# A helical minibinder on the surface of NusB

The starting design is a 66-residue minibinder that lays its third helix across NusB, a transcription antitermination protein from Gammaproteobacteria.

Target sequence: MAGPGHNLLAARRRRARHYAMQALYQWYMAGAQLNVIEAEFRSDYDFDKVDGEYFSAVLHGVAADADGLDEAFTPLLDRALHDLDPIEHTLLRMGTWELRERIDVPYKVVINEAVALAKKFGATDGHKYINGVLDKLARELRKVEVGAGAPAGRS

Starting design: KEELRRRIRELKRKAEEYPDNPKLRQVAEDLQELLEMLDKADDPEALEDIKVNLNFYEAVYDNNAR

All structures are modelled, and whether a mutation strengthens, weakens or maintains binding is computed, not measured.

At the centre, binder Phe56 nestles among target Met21, Gln22, Tyr25, Ile87 and Phe121, while binder Val52 rests against target Tyr19 and Tyr45. Earlier in that helix, binder Glu45 and Asp49 form salt bridges with target Arg15. From helix 2, binder Lys23 pairs with target Asp85.

Each step mutates the current lead, the best design so far. Residues belong to the binder unless marked as the target's.

## The middle of helix 3 and its flanks

Step 1, p.Lys51Arg/p.Asn53Asp, outperforms the starting design in silico. Lys51 only grazes target Asp44, whereas arginine hydrogen-bonds to that residue's backbone and lies against target Tyr45. Asp53 keeps the hydrogen bond to target His18, meets target Phe121 and uses its new charge to pair with target Lys120. Either mutation could explain the gain, and both enter the current lead.

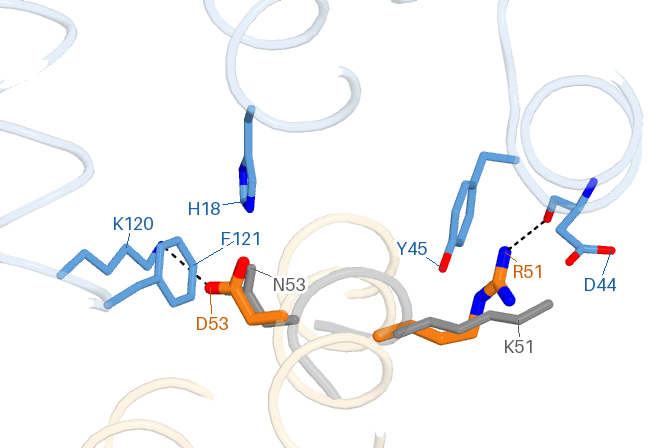
Mutations p.Lys51Arg/p.Asn53Asp near target His18, Asp44, Tyr45 and Lys120, with old side chains gray, new ones orange and target residues blue. The close-ups each come from a single predicted structure, whose polar contacts are dashed; the text follows the consensus of the predictions, so the two can differ.

Step 2, p.Gln26Val/p.Glu48Arg, is far inferior by the score. Position 26, on helix 2, makes little contact either way. Arg48 exchanges a hydrogen bond to the backbone of target Asp46 for packing and a salt bridge with that residue. These contacts look reasonable and do not explain the drop.

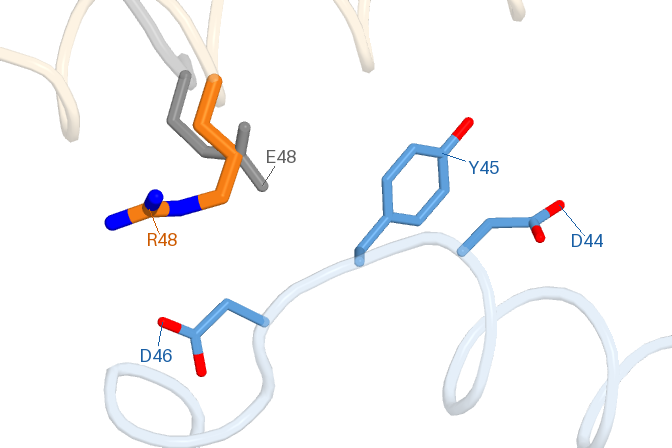
Mutation p.Glu48Arg beside target Asp44, Tyr45 and Asp46.

In step 3, p.Val52His/p.Tyr57Trp underperforms badly in silico. The current lead sets Val52 against two target tyrosines and Tyr57 against target Phe121, but the variant cannot be placed reliably. Both replacements are larger, so crowding is plausible.

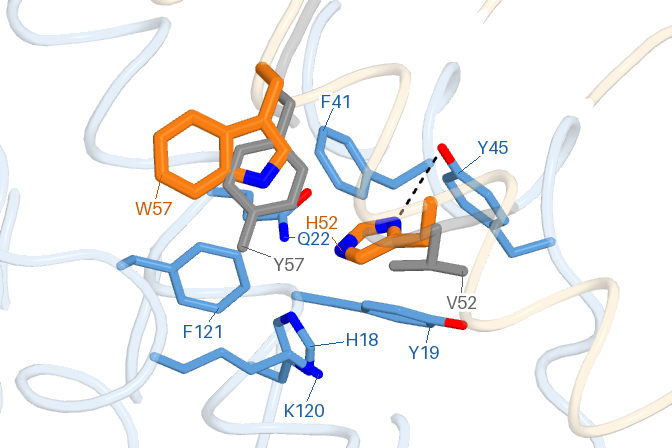
Mutations p.Val52His/p.Tyr57Trp among target Tyr19, Gln22, Tyr45 and Phe121.

Step 4 brings p.Glu48Met/p.Tyr57Asp, which is greatly inferior by the score. No dependable pose emerges. Methionine lacks the polar tip with which Glu48 bonds to the target backbone, and aspartate offers target Phe121 a charge in place of a ring. Either might be costly.

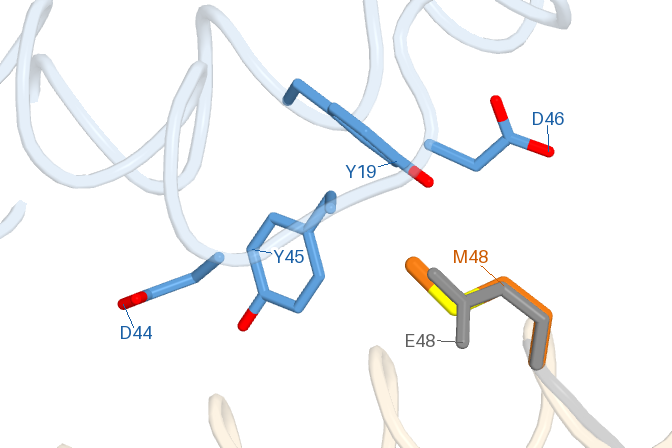
Mutation p.Glu48Met, overlaid on the earlier pose, near target Tyr19, Tyr45 and Asp46.

With p.Glu45Tyr/p.Asp53Gly, step 5 underperforms heavily in silico. Its placement is uncertain, but it removes the acids that pair with target Arg15 and Lys120. Glycine, being flexible, may also loosen the helix.

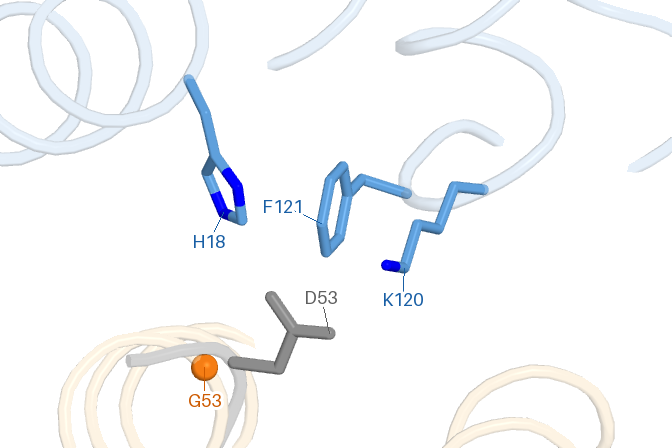
Mutation p.Asp53Gly facing target His18, Lys120 and Phe121.

Step 6, p.Asp49Leu/p.Val52Lys, proves much inferior by the score, and its binding mode is unresolved. Leucine cannot reproduce the salt bridge from Asp49 to target Arg15, and lysine would bring a long, charged side chain to valine's compact aromatic seat.

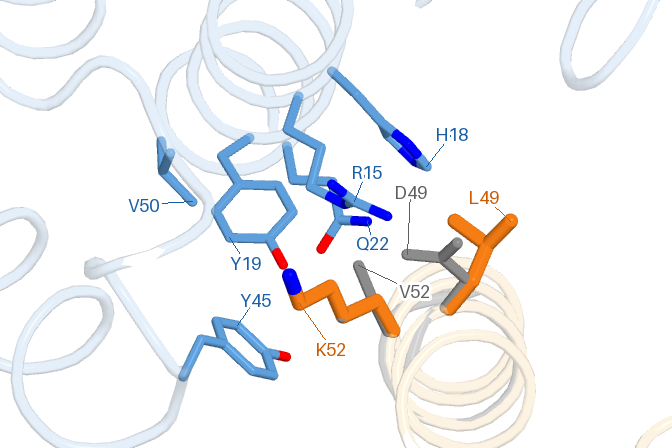
Mutations p.Asp49Leu/p.Val52Lys, overlaid on the earlier pose, with target Arg15, Tyr19 and Tyr45.

At the same positions, step 7 tries p.Asp49Gln/p.Val52Ile and underperforms by a wide margin in silico. Gln49 hydrogen-bonds to target His18 instead of pairing with target Arg15. Ile52 contacts target Arg15, His18 and Tyr19 but leaves target Tyr45, and Arg51 loses its hold on target Asp44 and Tyr45. Even conservative mutations, it seems, can unsettle their neighbours.

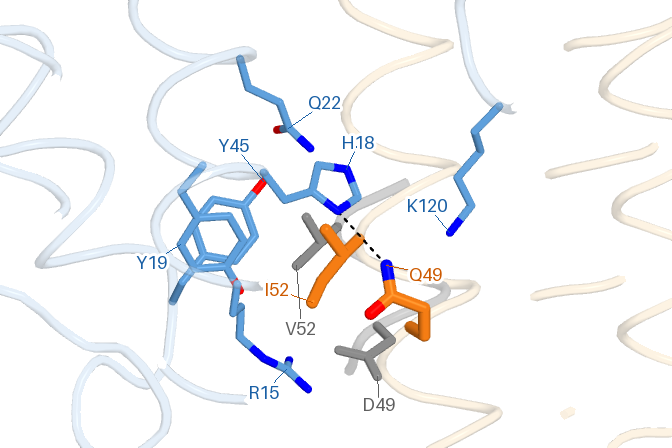
Mutations p.Asp49Gln/p.Val52Ile among target Arg15, His18, Tyr19 and Tyr45.

Step 8, p.Glu45Lys/p.Tyr57Glu, is far inferior by the score. With no trustworthy pose, the reasons are conjecture: lysine may repel target Arg15, which Glu45 attracts, and glutamate is a poor substitute for a ring against target Phe121.

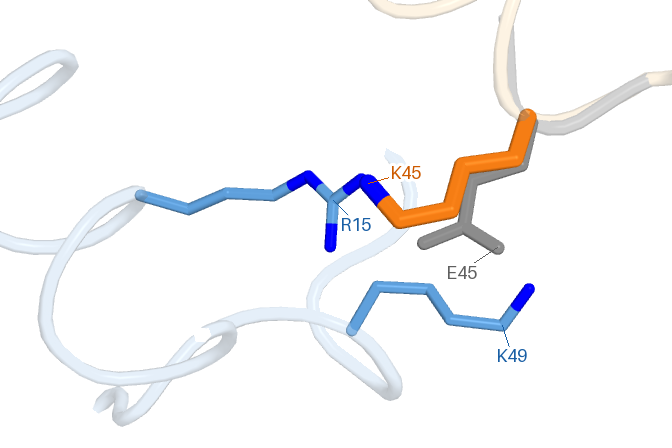
Mutation p.Glu45Lys, overlaid on the earlier pose, near target Arg15 and Lys49.

In step 9, p.Met37Ile/p.Tyr57Ala underperforms in silico. Position 37, on helix 2, has no lasting target contact before or after. Alanine cannot reach target Phe121, and Asp53 loses touch with that ring too, so reduced packing there is a likely cause.

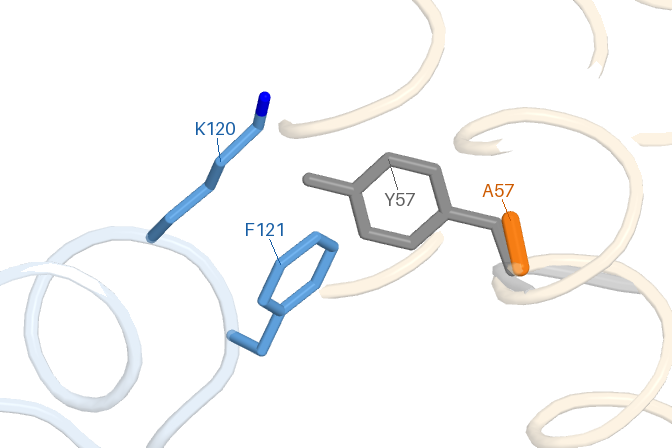
Mutation p.Tyr57Ala opposite target Lys120 and Phe121.

## Beside the target's Tyr45 loop

Step 10, p.Glu48Gln/p.Ile50Val, is superior by the score to the current lead from step 1 and replaces it. Gln48 retains the bond to the backbone of target Asp46, settles against target Tyr45 and Asp46, and hydrogen-bonds to target Tyr19. A neutral amide may suit this acidic loop better than a carboxylate, although Val50, which stays off the target, could contribute indirectly. Elsewhere, Asp49, Asp53 and Asn63 gain hydrogen bonds to target Tyr19, Gln22 and Tyr25, respectively, while Glu45 loses its salt bridge.

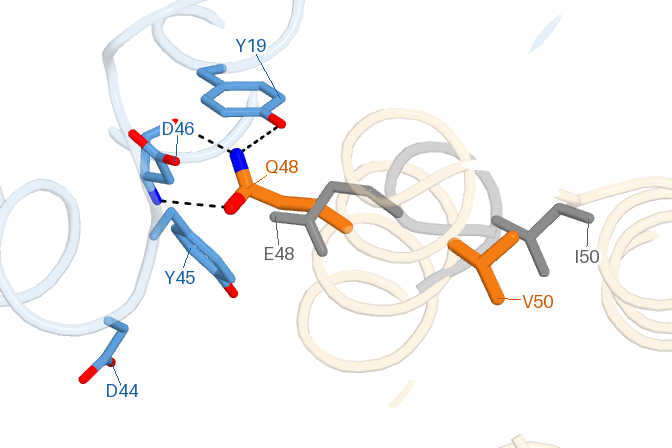
Mutations p.Glu48Gln/p.Ile50Val with target Tyr19, Tyr45 and Asp46.

Step 11 introduces p.Gln48Asn/p.Val52Tyr and sharply underperforms in silico. The variant finds no convincing position. Asparagine may be too short to span target Tyr19 and Asp46, and tyrosine may be too bulky for valine's place.

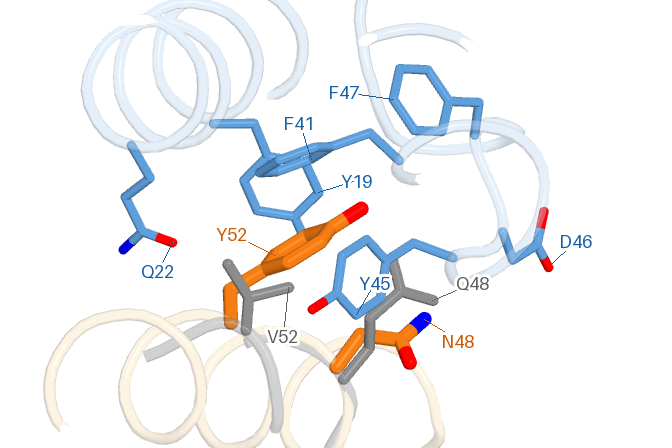
Mutations p.Gln48Asn/p.Val52Tyr, overlaid on the earlier pose, beside target Tyr19, Tyr45 and Asp46.

## Around the target's Tyr25 and Phe121

Step 12, p.Phe56Asp/p.Asn63Arg, is markedly inferior by the score, with no reliable model of the complex. Putting a small acid where Phe56 fills a largely hydrophobic site is the probable cause. However, replacing Asn63, which contacts target Tyr25 and Met29, may also matter.

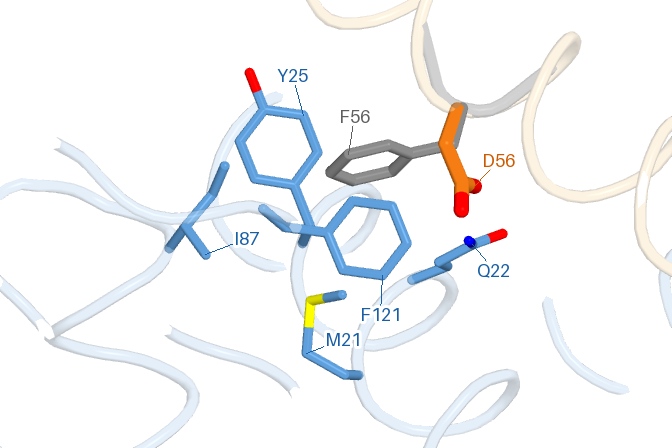
Mutation p.Phe56Asp, overlaid on the earlier pose, among target Met21, Tyr25, Ile87 and Phe121.

In step 13, p.Gln26Asn/p.Asn63Gln is about level by the score. The shorter Asn26 loses a hydrogen bond to the backbone of target Gly122. Gln63 still touches target Met29 but no longer bonds to target Tyr25. These peripheral bonds appear dispensable, and the current lead stays.

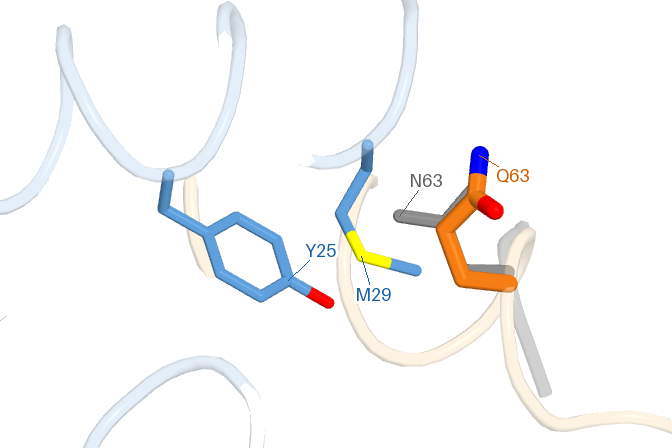
Mutation p.Asn63Gln near target Tyr25 and Met29.

Step 14, p.Met37Thr/p.Tyr57Leu, roughly matches the current lead in silico and is not kept. Thr37 gives up a glancing contact with target Lys120, and Leu57 only brushes target Phe121. An aromatic ring thus seems optional at position 57, perhaps because leucine preserves some hydrophobic cover.

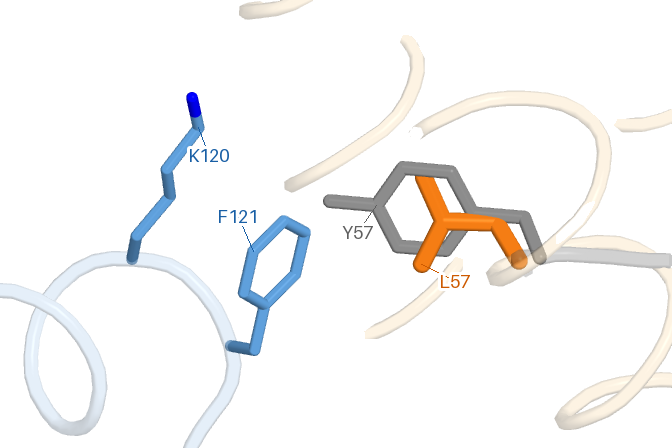
Mutation p.Tyr57Leu beside target Lys120 and Phe121.

With p.Gln26Arg/p.Phe56Leu, step 15 underperforms in silico. Position 26 moves its hydrogen bond from the backbone of target Gly122 to that of target Lys119. Leu56 reaches target Gln22, Tyr25 and Phe121 but misses target Met21 and Ile87, suggesting an underfilled site. Asp53 also loses its bond to target Gln22.

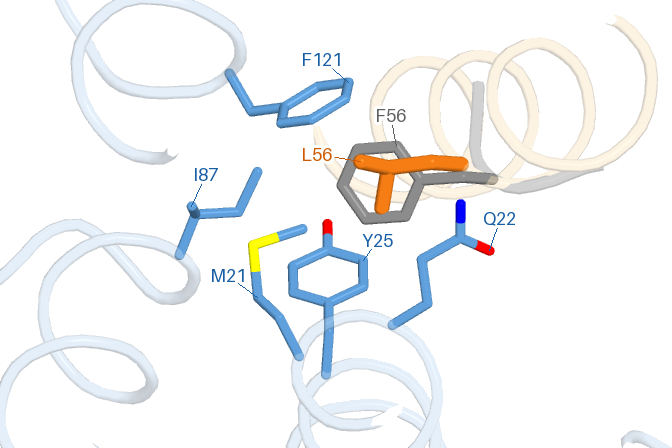
Mutation p.Phe56Leu among target Met21, Gln22, Tyr25, Ile87 and Phe121.

Step 16, p.Ala59Ser/p.Val60Thr, comes out inferior by the score. Ser59 loses alanine's faint contact with target Tyr25, Thr60 hydrogen-bonds to that tyrosine instead of packing against it, and Phe56 parts from target Met21. The new bond apparently does not repay the lost nonpolar contact.

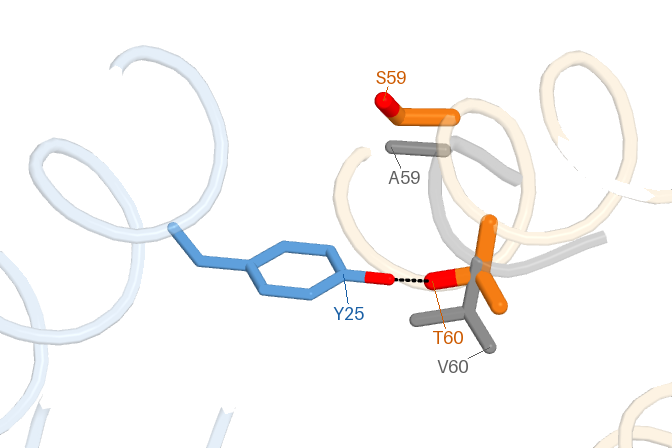
Mutations p.Ala59Ser/p.Val60Thr next to target Tyr25.

## The charged and polar rim

In step 17, p.Met37Glu/p.Glu45Met outperforms the current lead in silico, and both mutations are carried forward. Glu37 turns a marginal contact with target Lys120 into a salt bridge. Glu45 by now only leans on target Lys49, whereas methionine lies against both target Arg15 and Lys49, probably along their hydrocarbon stems. The two contributions cannot be separated.

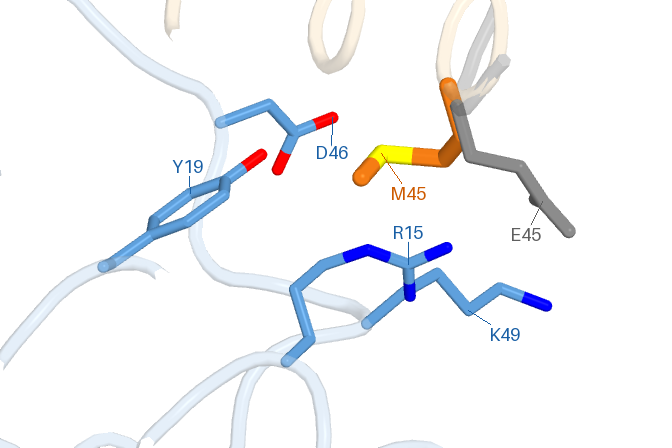
Mutation p.Glu45Met with target Arg15, Tyr19, Asp46 and Lys49.

Step 18, p.Asp53Thr/p.Asn55Tyr, is inferior by the score. Threonine forfeits the hydrogen bonds to target His18 and Gln22 and the salt bridge to target Lys120. Tyr55 skims several target residues but loses asparagine's bond to target Tyr45. Loose contacts seem a poor exchange for well-placed polar ones.

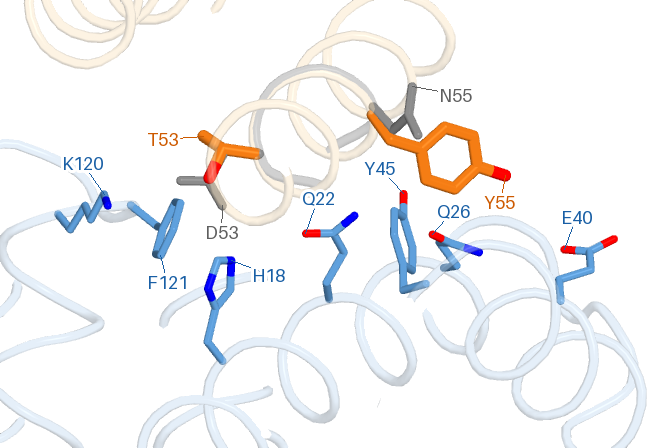
Mutations p.Asp53Thr/p.Asn55Tyr among target His18, Gln22, Tyr45 and Lys120.

## The whole interface

The best design comes from step 17 and carries p.Met37Glu/p.Glu45Met/p.Glu48Gln/p.Ile50Val/p.Lys51Arg/p.Asn53Asp. It far outperforms the starting design in silico, and its interface is predicted with confidence.

Final design: KEELRRRIRELKRKAEEYPDNPKLRQVAEDLQELLEELDKADDPMALQDVRVDLNFYEAVYDNNAR

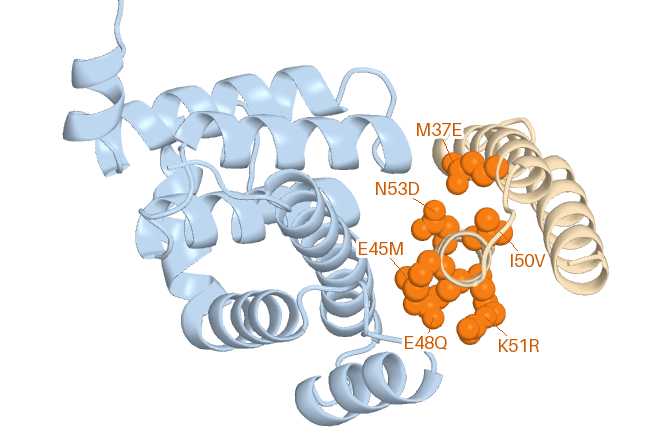
The final complex, with NusB pale blue, the binder pale orange and side chains that differ from the start as orange spheres.

Against NusB, the predictions favor a helix with a closely fitted nonpolar face: compact valine at 52, phenylalanine at 56, valine at 60, and tyrosine or perhaps leucine at 57. Around it they favor acids at 49 for target Arg15 and at 37 and 53 for target Lys120. Gln48, Arg51 and Asn55 supply hydrogen bonds to the target's Tyr45 loop, with Met45 packing nearby.

Because the mutations come in pairs, each preference is an inference. With that caution, the predictions argue against enlarging position 52, shrinking 56, putting acids at 56 or 57, making 59 and 60 polar, or removing the charges at 49 and 53.